# Minibinder variants against very short patch repair endonuclease

The target was very short patch repair endonuclease.

Target sequence: MKQCFEKPSEEVSERMRKVKSRGTGLEKRMESILRGLGIRYQKQPNLRGNPDFRISGTNVLIFCDSSFWHGKREKEITGEAFKKNREFWKKKLIENRKRDARNNRALRKSGWSVQRFLDTDMLKKPDKVINRISRIINEAKG

Starting binder: SKEERADDLVIGMESALRDLRRQIDQDREDQGHISAEDIAPQVGGTADWVALLARKIERIAAE

Predicted complex (target, then binder):
Amino acid sequence: MKQCFEKPSEEVSERMRKVKSRGTGLEKRMESILRGLGIRYQKQPNLRGNPDFRISGTNVLIFCDSSFWHGKREKEITGEAFKKNREFWKKKLIENRKRDARNNRALRKSGWSVQRFLDTDMLKKPDKVINRISRIINEAKG
Amino acid sequence: SKEERADDLVIGMESALRDLRRQIDQDREDQGHISAEDIAPQVGGTADWVALLARKIERIAAE
Repeated sequence: MKQCFEKPSEEVSERMRKVKSRGTGLEKRMESILRGLGIRYQKQPNLRGNPDFRISGTNVLIFCDSSFWHGKREKEITGEAFKKNREFWKKKLIENRKRDARNNRALRKSGWSVQRFLDTDMLKKPDKVINRISRIINEAKG
Repeated sequence: SKEERADDLVIGMESALRDLRRQIDQDREDQGHISAEDIAPQVGGTADWVALLARKIERIAAE
């Protein structure tokens, strides 16, 4: 008697795929860049600071950062849009920068190459981002 | 194109909201707990940022 092969229904499998969908459009843009360069990677490695990607076969970690949280738009953030909680946001942005620095130092002490890319750079300057990634990977392999 | 510029702004909204979750989780880890009083200003600021991006999209649509 042949064993019956059991697998979940296609409907259940599709529902699970939809529920488990991860990543923003920004992360998908980085994936497109990495795949276009022929680079293999791991998504969401379980490492300090929650990097978005680890480049396979290297020590490179990639963070895809929102400019809202990571500081280059501090004046806009502390201006009109944040008037209600201005002092909170000034303190929060300083603390975020310190936390990022602590996480970066810890990862680098463990031997990782920590590379952060802002959403504005990835969306408005994709060629610059592509060139930077190519250089970083070449250096990590050399 | 106008469509690409608008879509980039939507991606910015998604990115800010995803990082909101990460910020709250990291704050909880650092502080050992987190209260509604800690969460509320971050949510409110993120909502204000999303609204600002939405107004930029409206201006693009009117060009």

All structures and binding effects described here came from computation, not measurement.

## 1. G45Y

G45Y replaced a glycine in the binder's second helix that only grazed the target's Phe68, Phe82 and Trp89. Our model suggested that it severely hindered recognition, so the starting sequence remained the baseline. The tyrosine packed against target Ala81, Phe82, Asn85, Phe88 and Trp89, but binder Gln23 lost its hydrogen bond to target Lys92. Despite its contacts, the ring probably crowded a spot where the helix needed a close approach.

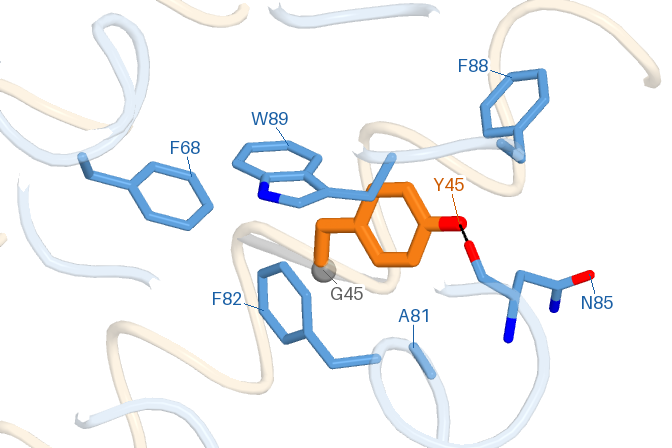
G45Y beside target Phe68, Phe82, Phe88 and Trp89, with the old residue gray, the new one orange and target residues blue. Each close-up shows one of several predicted models, with close polar atoms joined by dashes; only those that persist from model to model count as bonds in the text.

## 2. E14W

E14W replaced a first-helix glutamate that hydrogen-bonded to the backbone of target Gly25. The change was predicted to be neutral for binding and was not kept. The tryptophan lay against target Thr24 and Gly25, perhaps trading the hydrogen bond for packing of similar worth.

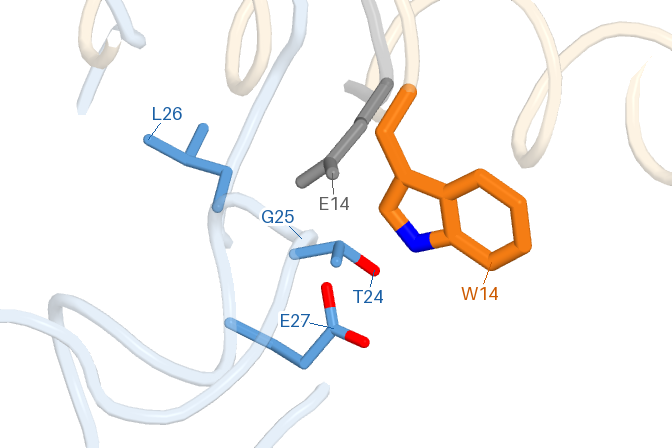
E14W beside the target stretch from Thr24 to Glu27.

## 3. P41A

P41A replaced a second-helix proline that rested on target Phe88. Set against the baseline, the variant was a stronger predicted binder and was carried forward. The alanine touched both Asn85 and Phe88 of the target, and binder Asp38 also reached Phe88. Removing the rigid proline ring may have let this part of the helix settle differently.

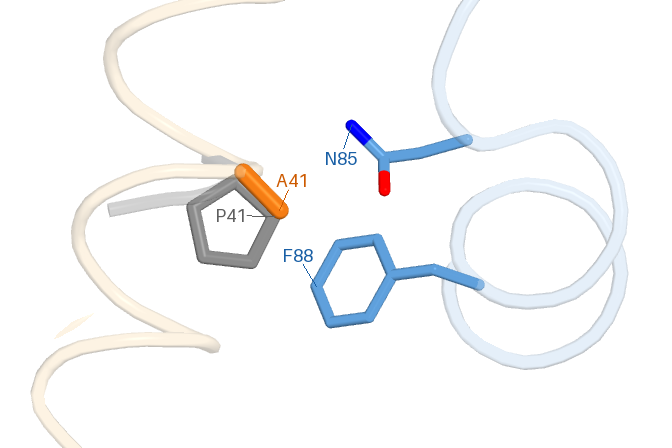
P41A with target Asn85 and Phe88.

## 4. D27F

D27F replaced a first-helix aspartate that formed salt bridges with target Lys92 and Arg99. Predicted binding afterwards was sharply reduced, and the aspartate stayed. The variant could not be placed reliably, leaving its contacts unknown. The likely cost was exchanging a carboxylate that complemented two positive charges for a bulky, uncharged ring.

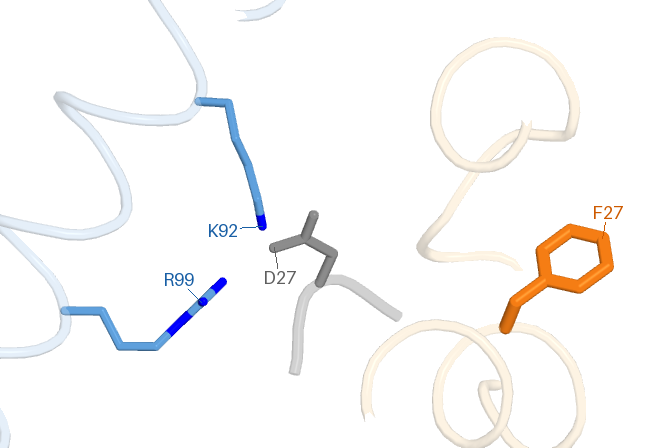
D27F laid onto the earlier design's pose, with target Lys92 and Arg99.

## 5. D7E, E14K, S15T and D30E

These replacements ran along the first helix. Binder Asp7 had paired with target Arg29, Glu14 with the target's Gly25 backbone, and Asp30 with target Arg99 and Arg102, while binder Ser15 touched target Ser66. With all four made, the binder was expected to bind about equally well, and the baseline stood. Glu7 made no stable contact, but Lys14 touched target Thr24, Thr15 added target Leu26, and Glu30 kept both salt bridges. Small gains and losses may have cancelled.

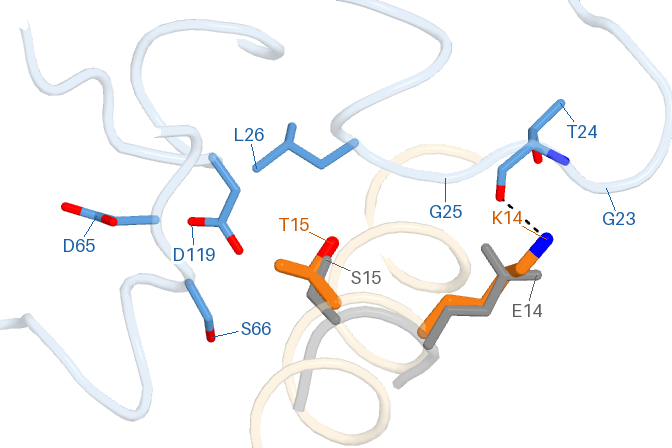
S15T and E14K near target Thr24, Leu26 and Ser66.

## 6. R55K

R55K replaced a second-helix arginine with no persistent target contact. The binder bearing it performed like the baseline in the predictions and was set aside. The lysine found no lasting partner either, as might be expected of a charge-preserving swap outside the main interface.

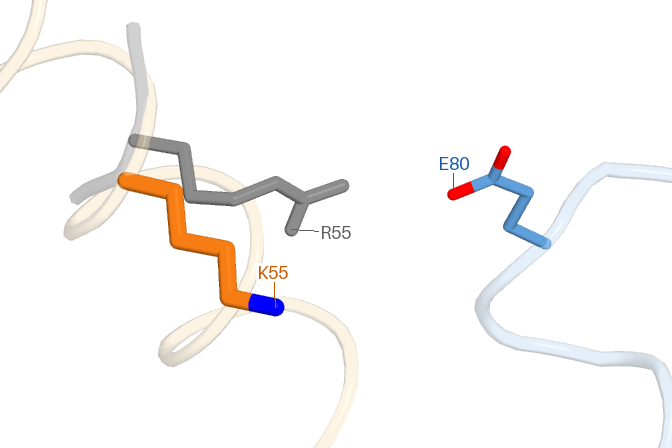
R55K with target Glu80.

## 7. G12L

G12L replaced a first-helix glycine that just brushed target Asp119. Our model suggested that it enhanced recognition, and this design became the baseline. The leucine packed against target Asp119 and Leu123, and binder Ser15 gained a hydrogen bond to that aspartate. The side chain probably filled vacant space beside a hydrophobic target residue. Leucine also favors a helix much more than glycine does, which may have steadied the neighboring turn.

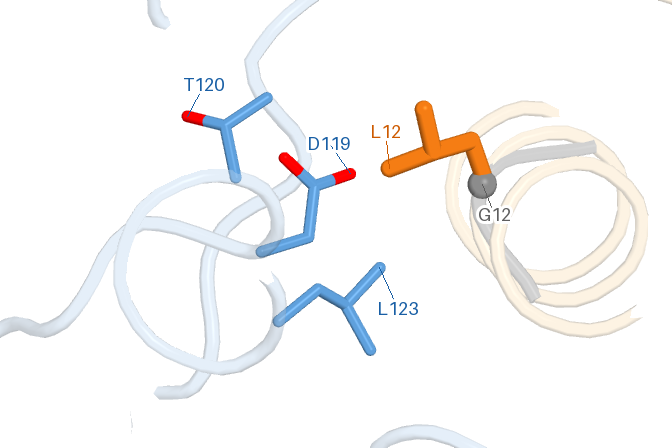
G12L with target Asp119, Thr120 and Leu123.

## 8. W49Y

W49Y replaced a second-helix tryptophan lying against target Phe68. The change was computed to be neutral for binding, so the baseline stood. Tyrosine retained that contact and also touched target Ala81, suggesting that a smaller aromatic ring sufficed.

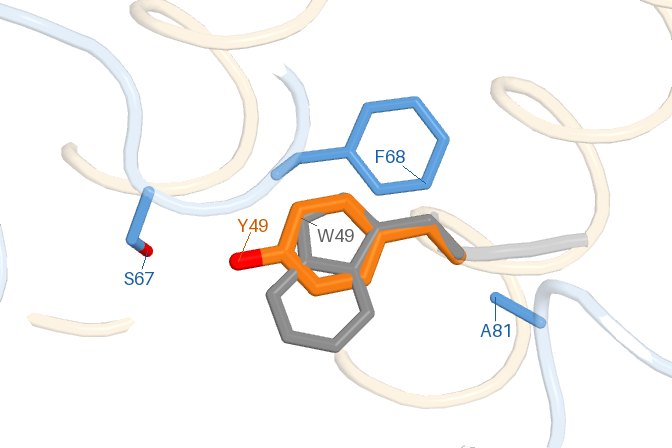
W49Y near target Ser67, Phe68 and Ala81.

## 9. D7T, I11A, D19E and A41S

Before these replacements, binder Asp7 paired with target Arg29, and Ile11 nestled among target Gly25, Leu26, Arg29 and Leu123. Binder Asp19 and Ala41 touched target Trp69 and Phe88, respectively. Set against the baseline, the variant was an equivalent predicted binder and was not adopted. Thr7 lost the salt bridge and Ala11 retained only target Leu123, while Ser41 stayed on target Phe88. Binder Glu19 hydrogen-bonded to the target's His70 and Ser66 backbone, possibly offsetting those losses despite approaching the like-charged target Asp65.

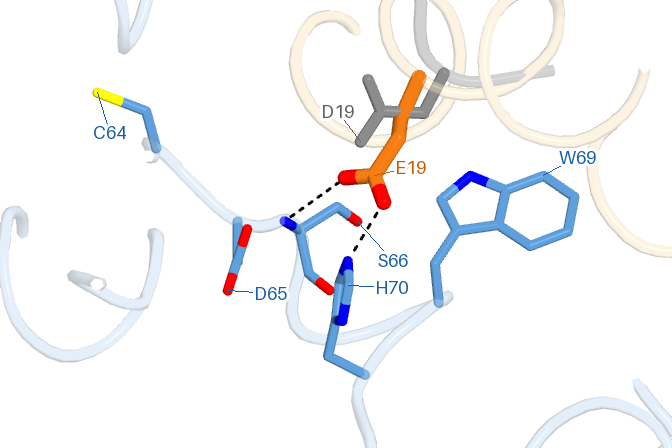
D19E among target Asp65, Ser66, Trp69 and His70.

## 10. L20D, Q26E, A41L and W49L

Binder Leu20, Gln26, Ala41 and Trp49 had packed against target Trp69, Arg99, Phe88 and Phe68, respectively. Binding after the four replacements was greatly reduced in the model, and none was kept. Although Asp20 and Glu26 formed salt bridges with target Lys92 and Arg99, the binder shifted, and its Gln23 lost packing with target Trp69 and a hydrogen bond to target Lys92. Placing a charge against that tryptophan or removing the binder's aromatic ring could have been responsible, but the effects could not be separated.

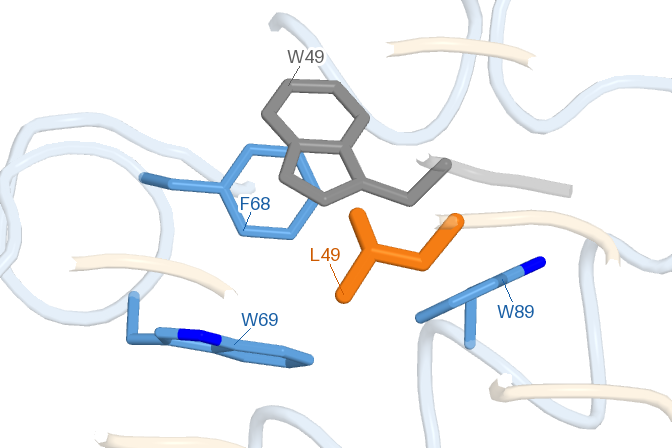
W49L near target Phe68, Trp69 and Trp89, with the old binder laid onto the new pose.

## 11. I11V, E14V, A16Y and D48Q

Binder Ile11 and Glu14 had sat against the target around Gly25. Binder Ala16 touched target Phe68 and hydrogen-bonded through its backbone to target Trp69, while binder Asp48 paired with target Lys84. With these replacements, the design was expected to bind far worse, and it was dropped. The binder moved, and its Asp7 and Asp8 lost their salt bridges to target Arg29. Val14 had no regular partner, and Gln48 lacked the salt bridge. Tyr16 lay against target Phe68 and Trp69, where its bulk may have displaced the helix, though it was never tested alone.

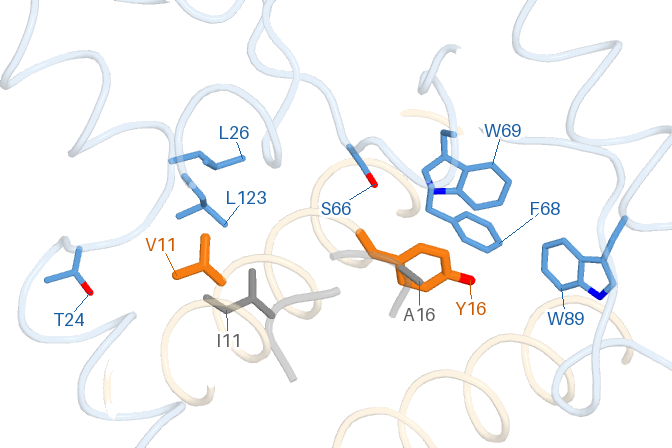
I11V and A16Y with target Leu26, Phe68, Trp69 and Leu123.

## 12. A41P

A41P restored the proline where the binder's alanine touched target Phe88. The resulting binder was predicted to perform like the baseline, which kept its alanine. Proline held the same contact, while binder Asp38 left Phe88 and binder Asp19 gained a hydrogen bond to the target's Ser66 backbone. Alanine's earlier advantage did not show with binder Leu12 present, so any preference here seemed to depend on context.

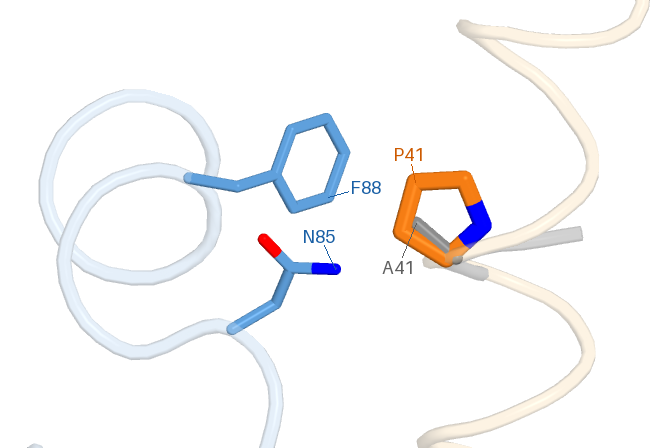
A41P with target Asn85 and Phe88.

## 13. Q42M

Q42M replaced a second-helix glutamine packed against target Phe88 and Lys92. Our model suggested no appreciable effect on recognition, and the baseline stood. Methionine lay against target Trp69 and Phe88. Its flexible, nonpolar chain suited those rings, but apparently just exchanged one useful contact for another.

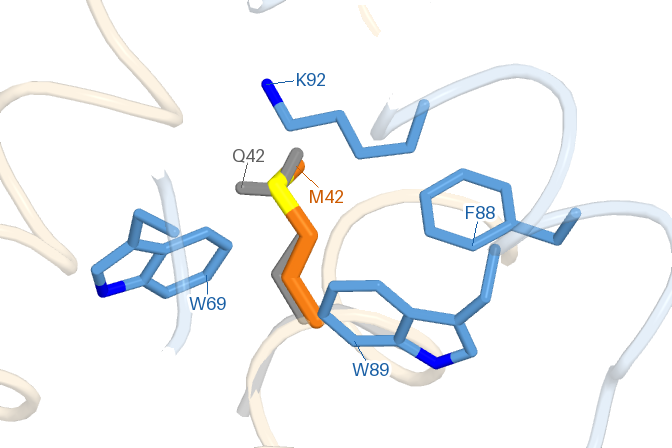
Q42M among target Trp69, Phe88, Trp89 and Lys92.

## 14. I11S, S15I, D19M and L20F

In the first helix, Ile11 had packed around target Leu26 and Leu123, Ser15 had hydrogen-bonded to target Asp119, and binder Asp19 and Leu20 had both touched target Trp69. The combined change was predicted to hurt binding badly and was discarded. No trustworthy arrangement of the complex emerged. Making a hydrophobic position polar and two polar positions hydrophobic plausibly spoiled the match between the surfaces, but no single replacement could be blamed.

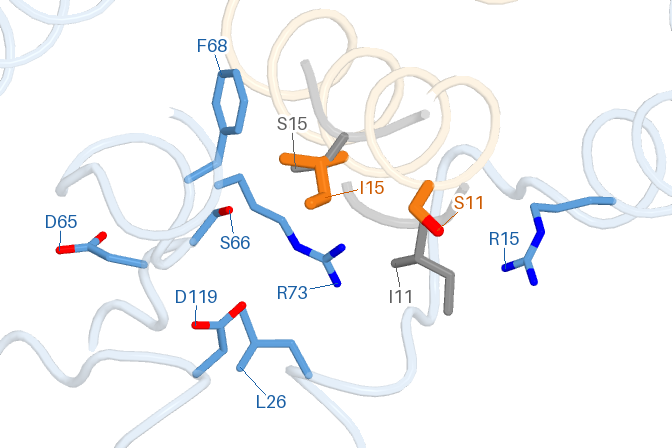
S15I and I11S with target Leu26, Ser66 and Asp119.

## 15. Q42R

Q42R replaced the binder glutamine resting on target Phe88 and Lys92. Compared with the baseline, the variant was a much weaker predicted binder and was not kept. The arginine touched target Trp69 and hydrogen-bonded to target Asn96, but came close to target Arg99. Farther away, binder Asp7 and Ile11 lost hold of target Arg29. Since uncharged glutamine and methionine were both tolerated, charge repulsion was the likeliest explanation.

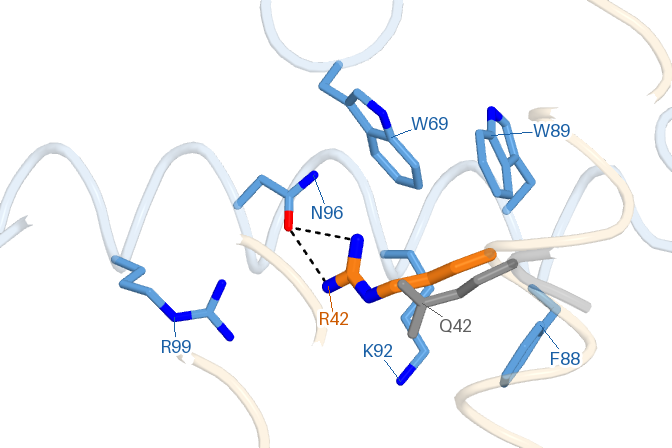
Q42R near target Trp69, Lys92, Asn96 and Arg99.

## 16. A16S, D19G, L20M and D38E

Binder Ala16, Asp19 and Leu20 had all contacted target Trp69, while binder Asp38 touched target Phe88. Predicted binding after these replacements was essentially unchanged, and the baseline stood. Ser16 kept the backbone hydrogen bond and Met20 the packing, whereas Gly19 and Glu38 scarcely reached the target. A small residue at 16 and a hydrophobic one at 20 may have been enough to preserve the fit.

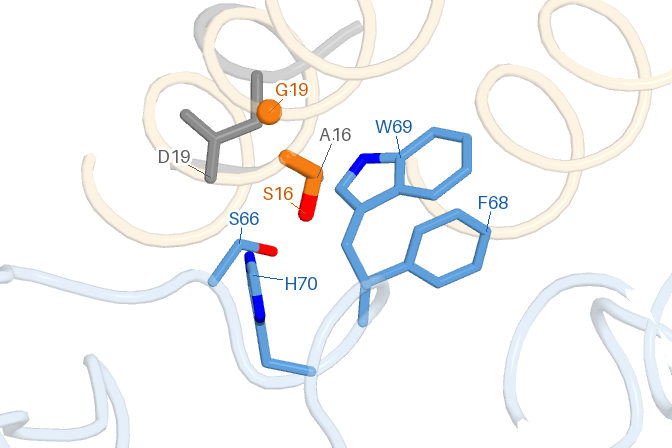
A16S and D19G with target Ser66, Phe68, Trp69 and His70.

## 17. Q23N, A41P, Q42M and W49Y

Binder Gln23 had touched target Trp69 and hydrogen-bonded to target Lys92 and Asn96. In the binder's second helix, Ala41 and Gln42 met target Phe88, and Trp49 met target Phe68. With all four replacements, the binder was expected to bind better, and it became the baseline. Asn23 kept the glutamine's partners and added a hydrogen bond to target Arg99. Met42 reached target Trp69, and binder Asp19 bonded to the target's Ser66 backbone. The other three replacements had each been neutral alone, making the shorter amide a plausible contributor, but Q23N was never isolated and the gain may have required the combination.

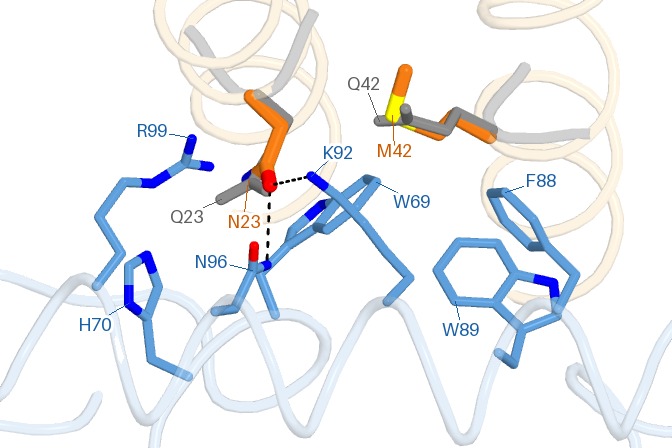
Q23N and Q42M among target Trp69, Phe88, Lys92, Asn96 and Arg99.

## What the predictions favored

Design 17 was the best overall, with far better predicted binding than the start. It carried G12L, Q23N, Q42M and W49Y, position 41 having returned to proline.

Final binder: SKEERADDLVILMESALRDLRRNIDQDREDQGHISAEDIAPMVGGTADYVALLARKIERIAAE

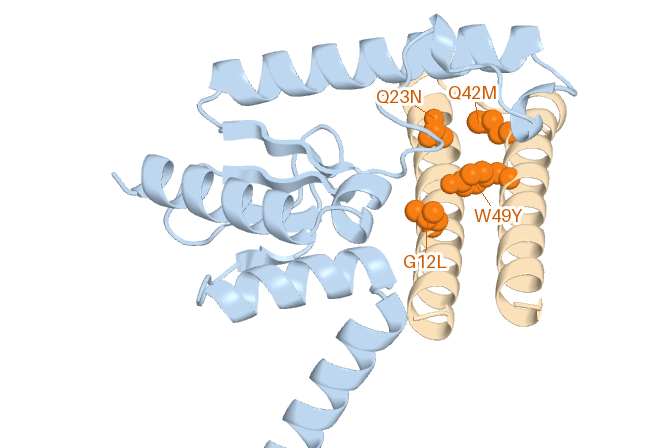
The whole final complex, with the target pale blue, the binder pale orange and side chains that differ from the start as orange spheres.

The binder's first helix carried most of the modelled interface. The predictions favored leucine at 12 against target Leu123, and a hydrophobic residue at 20 against target Trp69. Facing the target's Lys92, Asn96 and Arg99, they favored an amide at 23 and acidic residues at 27 and 30. Binder Asp8 paired with target Arg29, and binder Arg18 and Arg22 with target Asp52, although those positions were never varied.

On the second helix, the favored pattern was glycine at 45, uncharged methionine or glutamine at 42, and an aromatic ring at 49 against target Phe68. Binder positions 7, 14, 19, 41 and 55 were more forgiving.

The predictions argued most directly against a large ring at 45, a positive charge at 42 and an aromatic in place of the acid at 27. Less certainly, since the replacements came in groups, they disfavored bulk at 16, charge at 20 and reversing the pattern of polar and nonpolar residues along the first helix.